Researcher: The surface this nanobody covers on a Micrococcaceae peptidase combines a helical stretch, bearing both charged and hydrophobic side chains, with a neighbouring strand.

The target sequence is: MSPGAERRNQRVEQIMWEVVDRLFETWADELQGINFAVRTAPTSASLERATARGETVPLGVATVRQERRNPHRSTRHVVLFRRPIETSAVDEHHLAHIVADVVIELVSEFLNVPPEEIDPIYGTGPHR

The starting nanobody is: EVQLVESGGGLVQPGGSLRLSCAASGFAISDAWMSWVRQAPGKGLEWIGRIIDSGDIYYNPSLKSLVTISRDNSKNTLYLQMNSLRAEDTATYYCARAEITYDGDVYIYSPFAYWGQGTTVTVSS

Co-folded model of the target and the binder:
Amino acid sequence: MSPGAERRNQRVEQIMWEVVDRLFETWADELQGINFAVRTAPTSASLERATARGETVPLGVATVRQERRNPHRSTRHVVLFRRPIETSAVDEHHLAHIVADVVIELVSEFLNVPPEEIDPIYGTGPHR
Amino acid sequence: EVQLVESGGGLVQPGGSLRLSCAASGFAISDAWMSWVRQAPGKGLEWIGRIIDSGDIYYNPSLKSLVTISRDNSKNTLYLQMNSLRAEDTATYYCARAEITYDGDVYIYSPFAYWGQGTTVTVSS
């Protein structure tokens, strides 16, 4: 299936793909085996975790899943939550910066590299 | 079954040129997001560039002046033209296909879902 099938409602996905492509220019080796997805709403586990920490609604999660075909392998997933991200944004420029910052933060969790060192765009836009 | 087979590698002198091919089967290359990636001996992966279904091409800025990606949809083949080769361009070169899958809830973007076996380029006097 081509990536264009749901383009009209995929603005967060498009921004995420652009960010991921930019990160691959520098971090291709470290990013191999990471999958990227956008979910409409936070998972129950993510909401429970945020509530326990007294934090606001999460904008995404970095999680590890075992592969069905090869159970001794796992893949790392960066999952953005579309509705909280869209609710945080006041315009398209702000949305693009929120998405970039969230992707970089979640990648930072997997790479154990501070977000500022991953991409110089991090934190340069309007605050959420 | 998705298969990717790279060819065209070999020994080339510094300053030389080489064109690599990636023959695809099991899907139409015109519908896919395809990348070239390389790995020098003892090093990590380095992304070279991507061609997407529209035909738009995106390059690693550090390699942009040295490489050209193209495809021939009638032959279902992806190409990497490399010019002005240097010793540091010695590597195994892979083509890879991205995939978007639906897991029943979300669409998952996997930038390197399928890989070829690679073709080796050695740049040496």

Modeller: Every structure and outcome here is computed rather than measured, with each effect judged by comparing how the predicted interfaces score. Numbering runs sequentially along each chain, without an antibody scheme.

Researcher: What does p.Tyr109Asp do in the binder's CDR3?

Modeller: It ranks lower than the start, which remains the baseline. Neither has a reliable placement on the target, so contacts cannot explain the difference.

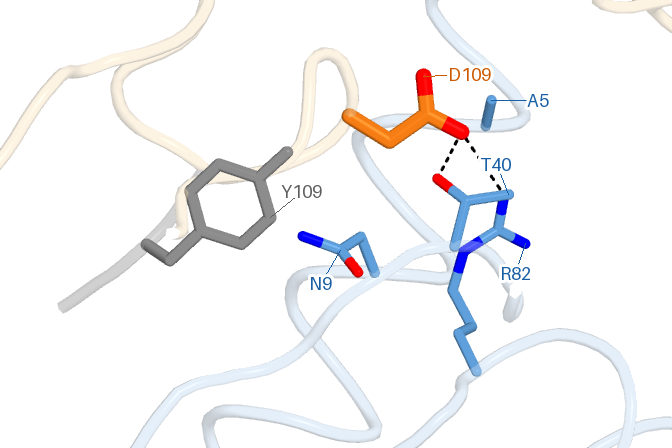
p.Tyr109Asp, old binder overlaid on the new pose, with the old side chain gray, the new orange, and target Ala5, Asn9, Thr40 and Arg82 blue. Each close-up shows one of several predicted models, with close polar atoms joined by dashes; the text counts only contacts that most of the models share.

Researcher: And p.Ser110Val, next door?

Modeller: This design underperforms in silico. A branched hydrocarbon replaces a small polar side chain, and the binding mode stays unresolved.

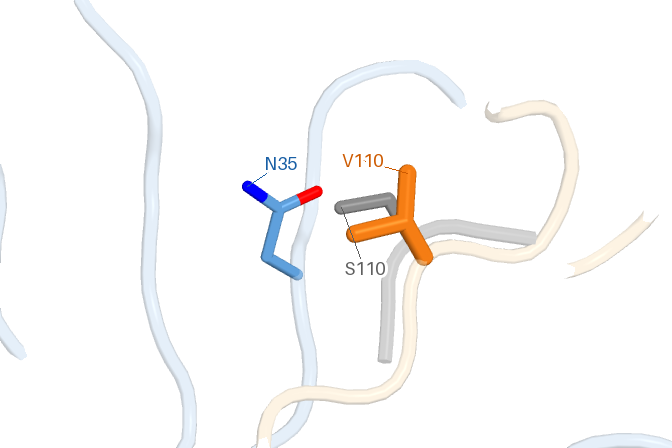
p.Ser110Val with target Asn35.

Researcher: What about p.Tyr102Leu, also in CDR3?

Modeller: It ranks far higher and becomes the baseline. The nanobody now has a credible pose, yet Leu102 makes no consistent target contact. The smaller side chain may act indirectly, through the loop's shape.

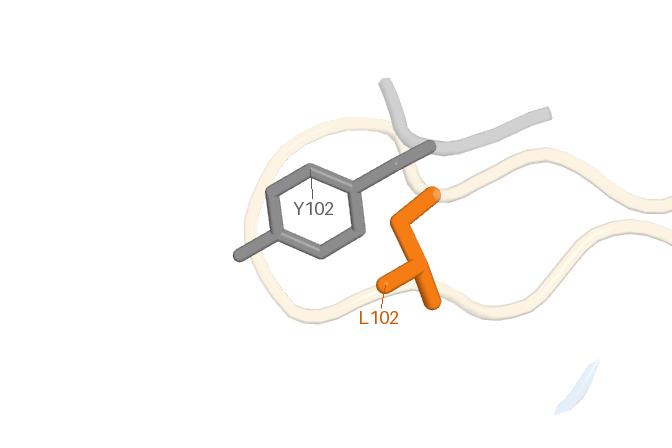
p.Tyr102Leu, with no target residue near enough to draw.

Researcher: With Leu102 in place, how does p.Tyr109Pro fare?

Modeller: It is far inferior by the score. Tyr109 rests against target Trp17 and Val20 and forms a backbone hydrogen bond with target Phe36; with proline, the pose becomes uncertain. Proline lacks both an aromatic ring and a backbone NH, so it probably suits neither the packing nor the strand pairing.

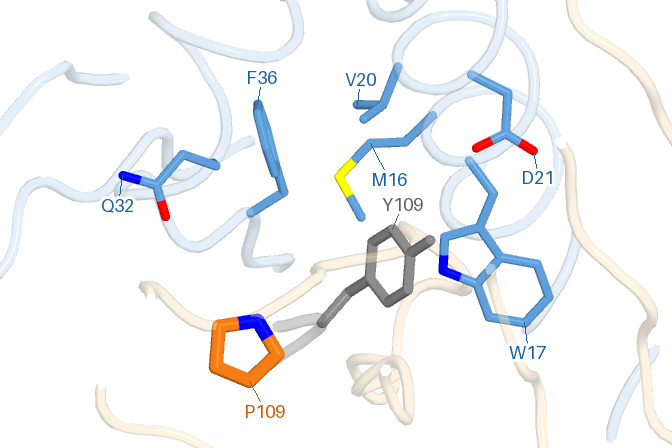
p.Tyr109Pro overlaid on the earlier pose, with target Trp17, Val20 and Phe36.

Researcher: What comes of p.Tyr107Trp in the same loop?

Modeller: It is expected to reduce affinity. Tyr107 lies against target Glu13 and Met16 and pairs backbone to backbone with target Val38. Tryptophan trades these for contact with target Met1, suggesting that its larger ring fits poorly between helix and strand.

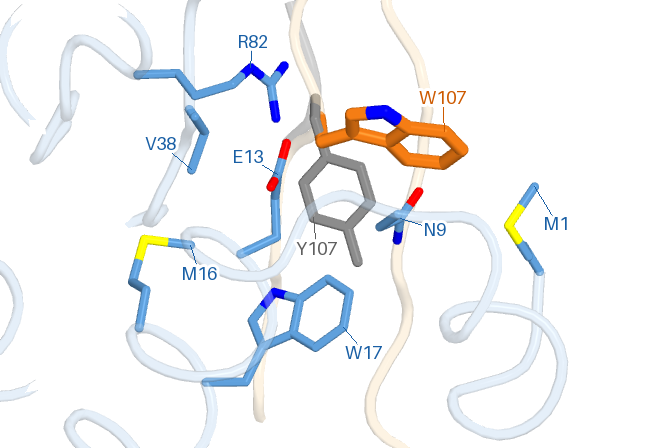
p.Tyr107Trp with target Met1, Glu13, Met16 and Val38.

Researcher: And p.Asp53Asn in CDR2?

Modeller: The design ranks far lower and loses its defined pose. Asp53 has no persistent target partner in the baseline, so contacts don't explain this. Since asparagine is similar in size, the negative charge may matter.

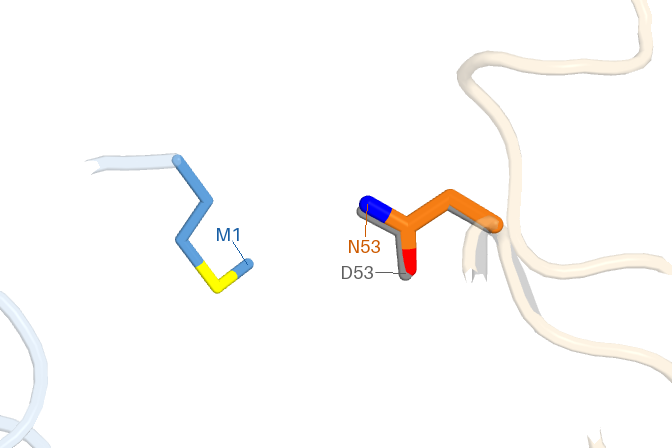
p.Asp53Asn overlaid on the earlier pose, with target Met1.

Researcher: Back in CDR3, what does p.Tyr109Gln do?

Modeller: It underperforms heavily in silico, leaving no dependable pose. Glutamine could still make the backbone bond to target Phe36, which points to the lost ring against target Trp17 and Val20 as the likely cause.

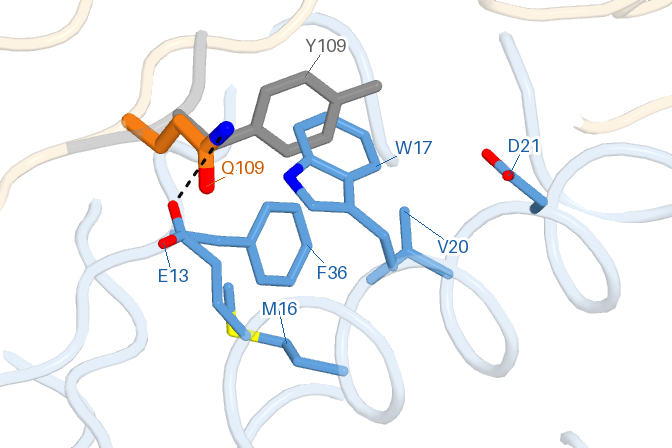
p.Tyr109Gln with target Trp17, Val20 and Phe36.

Researcher: How about p.Arg50Gln in CDR2?

Modeller: That is expected to reduce affinity sharply. Arg50 forms a salt bridge with target Asp21, which the shorter, neutral glutamine cannot reproduce. That may be why the nanobody no longer settles in one position.

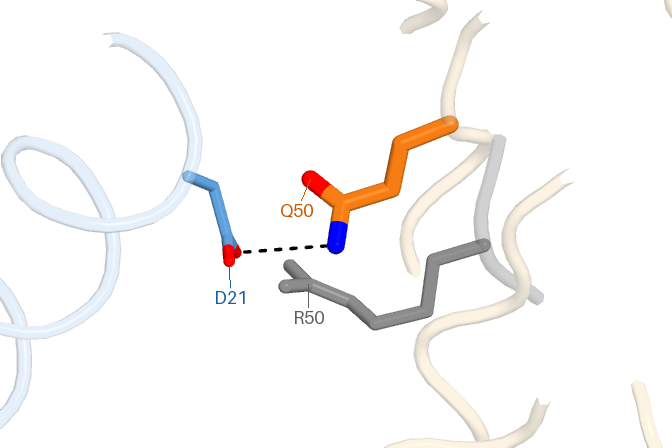
p.Arg50Gln with target Asp21.

Researcher: And p.Ser110Gly in CDR3?

Modeller: By the score it is far inferior, and its placement is unreliable. Ser110 hydrogen-bonds to target Asn35. Glycine removes the hydroxyl and loosens the backbone, and either could contribute.

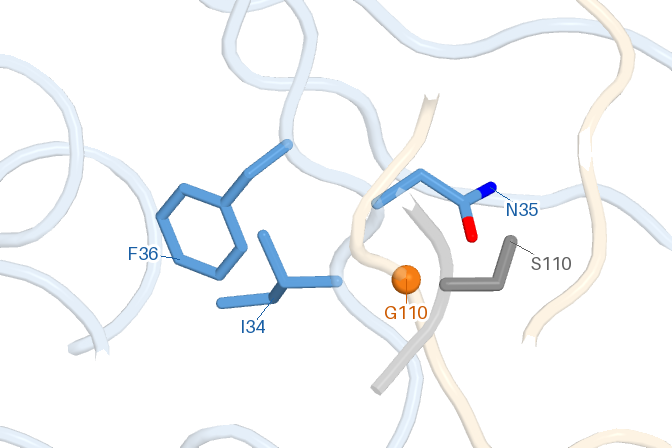
p.Ser110Gly with target Ile34, Asn35 and Phe36.

Researcher: What happens with p.Tyr109Phe?

Modeller: It ranks about level, so the baseline keeps tyrosine. Phe109 touches target Trp17 and Phe36 and preserves the backbone bond. Alongside the other replacements here, this suggests that the ring matters more than its hydroxyl.

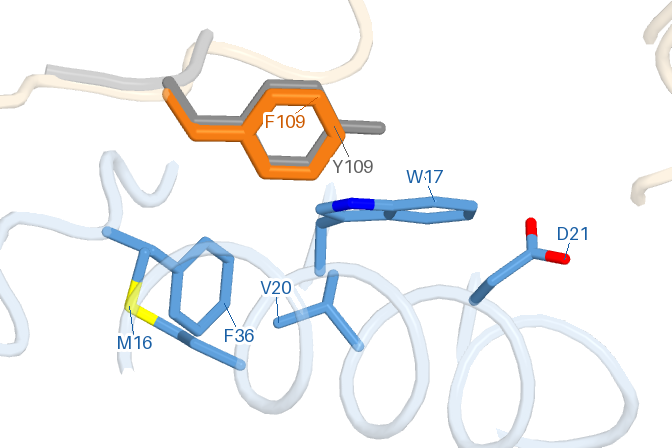
p.Tyr109Phe with target Trp17, Val20 and Phe36.

Researcher: What about p.Ile100Phe, early in CDR3?

Modeller: It outperforms the baseline by a wide margin in silico and is carried forward. Ile100 has no lasting target contact, whereas Phe100 reaches Gly4 and Arg8 on the target's helix. A flat ring plausibly suits the surface that glycine leaves exposed.

Elsewhere, binder Trp33 gains packing against target Arg8, binder Asp53 forms a salt bridge with that arginine, and binder Asn60 hydrogen-bonds to the backbone of target Glu25. The benefit may therefore be spread across the interface.

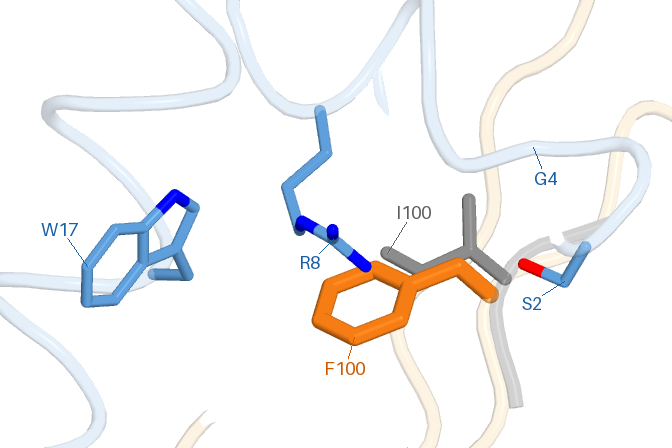
p.Ile100Phe with target Gly4, Arg8 and Trp17.

Researcher: How does p.Tyr58Arg in CDR2 compare?

Modeller: It is expected to enhance affinity and joins the baseline. Tyr58 has no regular partner, but Arg58 lies against target Asp21 and forms a salt bridge with target Glu25. Matching this acidic patch apparently outweighs two losses: binder Leu102's contact with target Arg7 and binder Tyr109's hydrogen bond to target Asp21, both present in the preceding baseline.

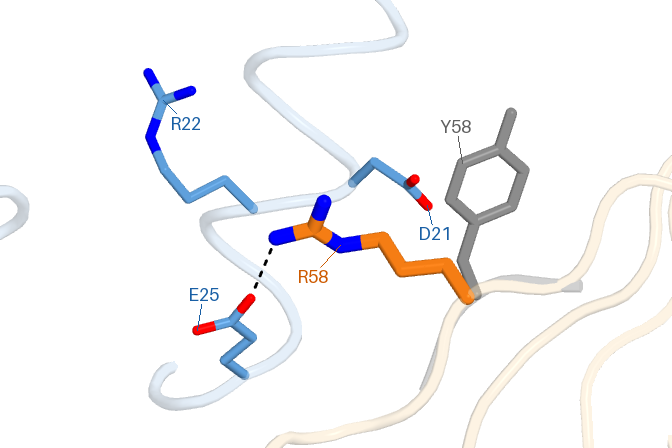
p.Tyr58Arg with target Asp21, Arg22 and Glu25.

Researcher: And p.Trp33Phe in CDR1?

Modeller: The ranking is essentially unchanged, and Trp33 stays. Either ring meets target Trp17, and phenylalanine also touches target Arg8. Binder Arg58 adds contacts with target Asp21 and Glu25, and binder Leu102 regains target Arg7, without any net advantage.

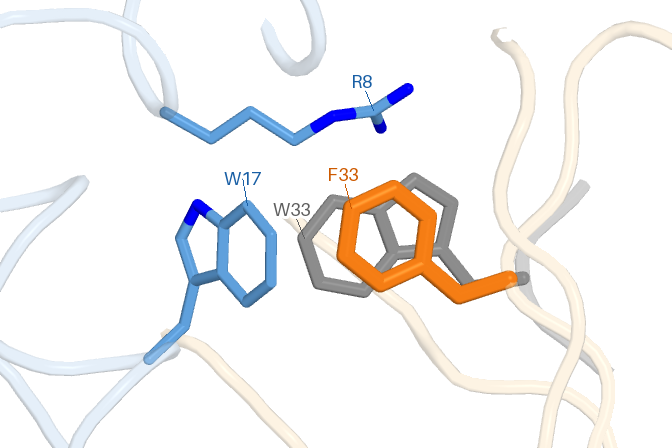
p.Trp33Phe with target Arg8 and Trp17.

Researcher: What does p.Asp103Glu do in CDR3?

Modeller: It is comparable by the score and is not adopted. The salt bridge moves from target Arg68 to target Arg65, so the longer acid seems to exchange one partner for an equivalent one.

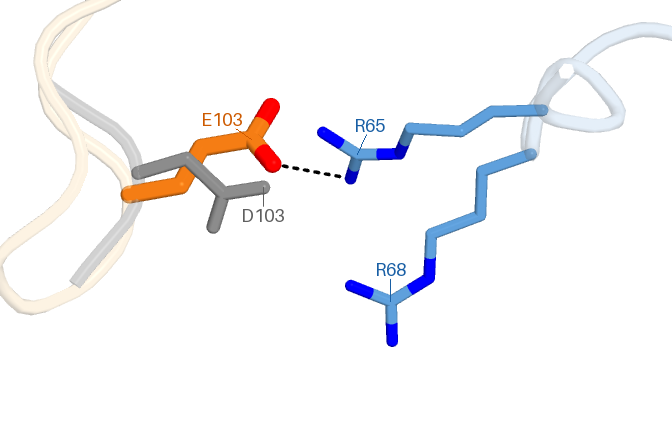
p.Asp103Glu with target Arg65 and Arg68.

Researcher: How does p.Phe100Tyr fare?

Modeller: It ranks lower. The ring's contact shifts from target Gly4 to Pro3, and binder Tyr107 loses its contact with target Arg7. Accommodating the added hydroxyl may displace the ring and disturb nearby packing.

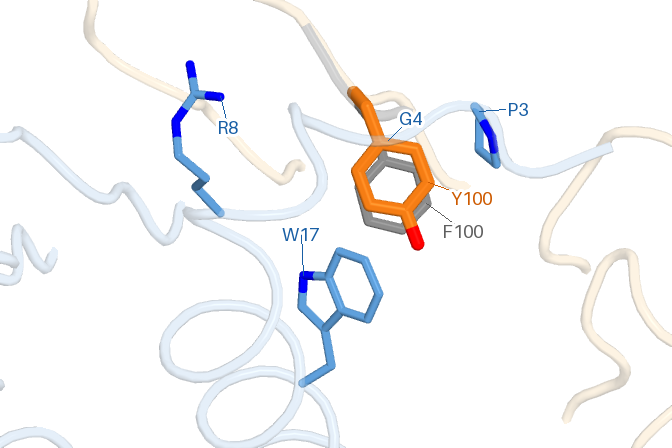
p.Phe100Tyr with target Pro3, Gly4 and Arg8.

Researcher: And p.Phe112Leu, further along CDR3?

Modeller: Predicted affinity is much the same, so Phe112 remains. Phenylalanine touches target Phe24 and Gln32, while leucine keeps only Phe24, which may be enough. Binder Asp103 also loses its salt bridge to target Arg68, hinting that this pair contributes little.

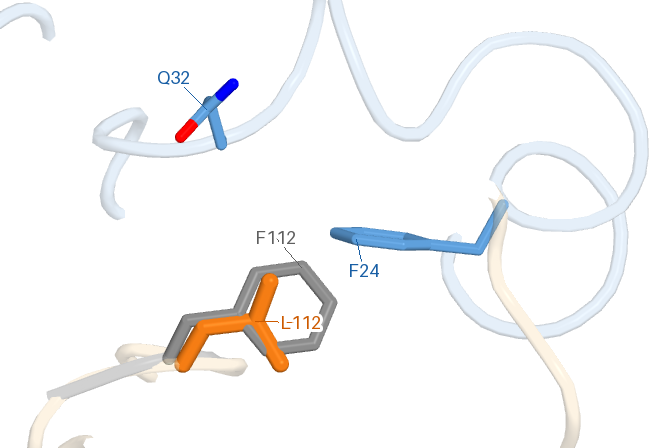
p.Phe112Leu with target Phe24 and Gln32.

Researcher: Which design stands best overall?

Modeller: The one carrying p.Tyr58Arg + p.Ile100Phe + p.Tyr102Leu, which ranks far higher than the start and has a confidently predicted interface.

Its sequence is: EVQLVESGGGLVQPGGSLRLSCAASGFAISDAWMSWVRQAPGKGLEWIGRIIDSGDIRYNPSLKSLVTISRDNSKNTLYLQMNSLRAEDTATYYCARAEFTLDGDVYIYSPFAYWGQGTTVTVSS

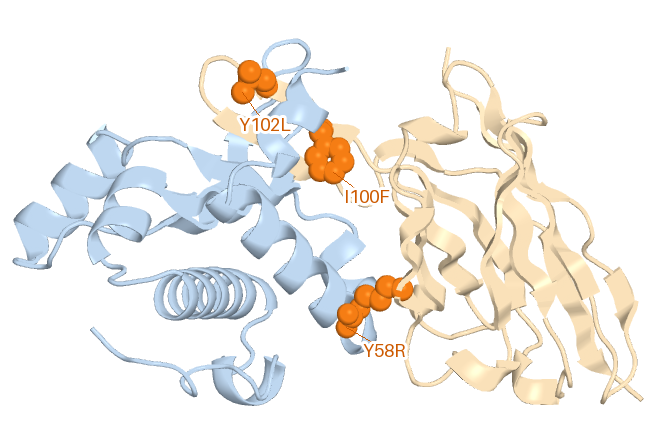
The whole final complex, target pale blue and binder pale orange, with side chains that differ from the start as orange spheres.

Researcher: What does this target want from a binder?

Modeller: The predictions favor a CDR3 that pairs its backbone with the target strand at Phe36 and Val38 while laying rings against the helix: tyrosine at binder position 107, and tyrosine or phenylalanine at 109. They also favor binder Phe100 against target Gly4, binder Ser110 beside target Asn35, and leucine over tyrosine at binder position 102.

In CDR2 they favor complementary charges, with Arg50 and Arg58 facing target Asp21 and Glu25, and Asp53 facing target Arg8. Framework residues Leu45, Trp47, Asn60 and Pro61 cover the target around Phe24, Glu25 and Asp29, though no replacement tests them.

Binder positions 33, 103 and 112 tolerate the conservative replacements tried. The changes to avoid in the binder are neutralizing 50 or 53, removing the aromatic ring at 109, putting glycine or valine at 110, enlarging 107 to tryptophan, and adding a hydroxyl to Phe100.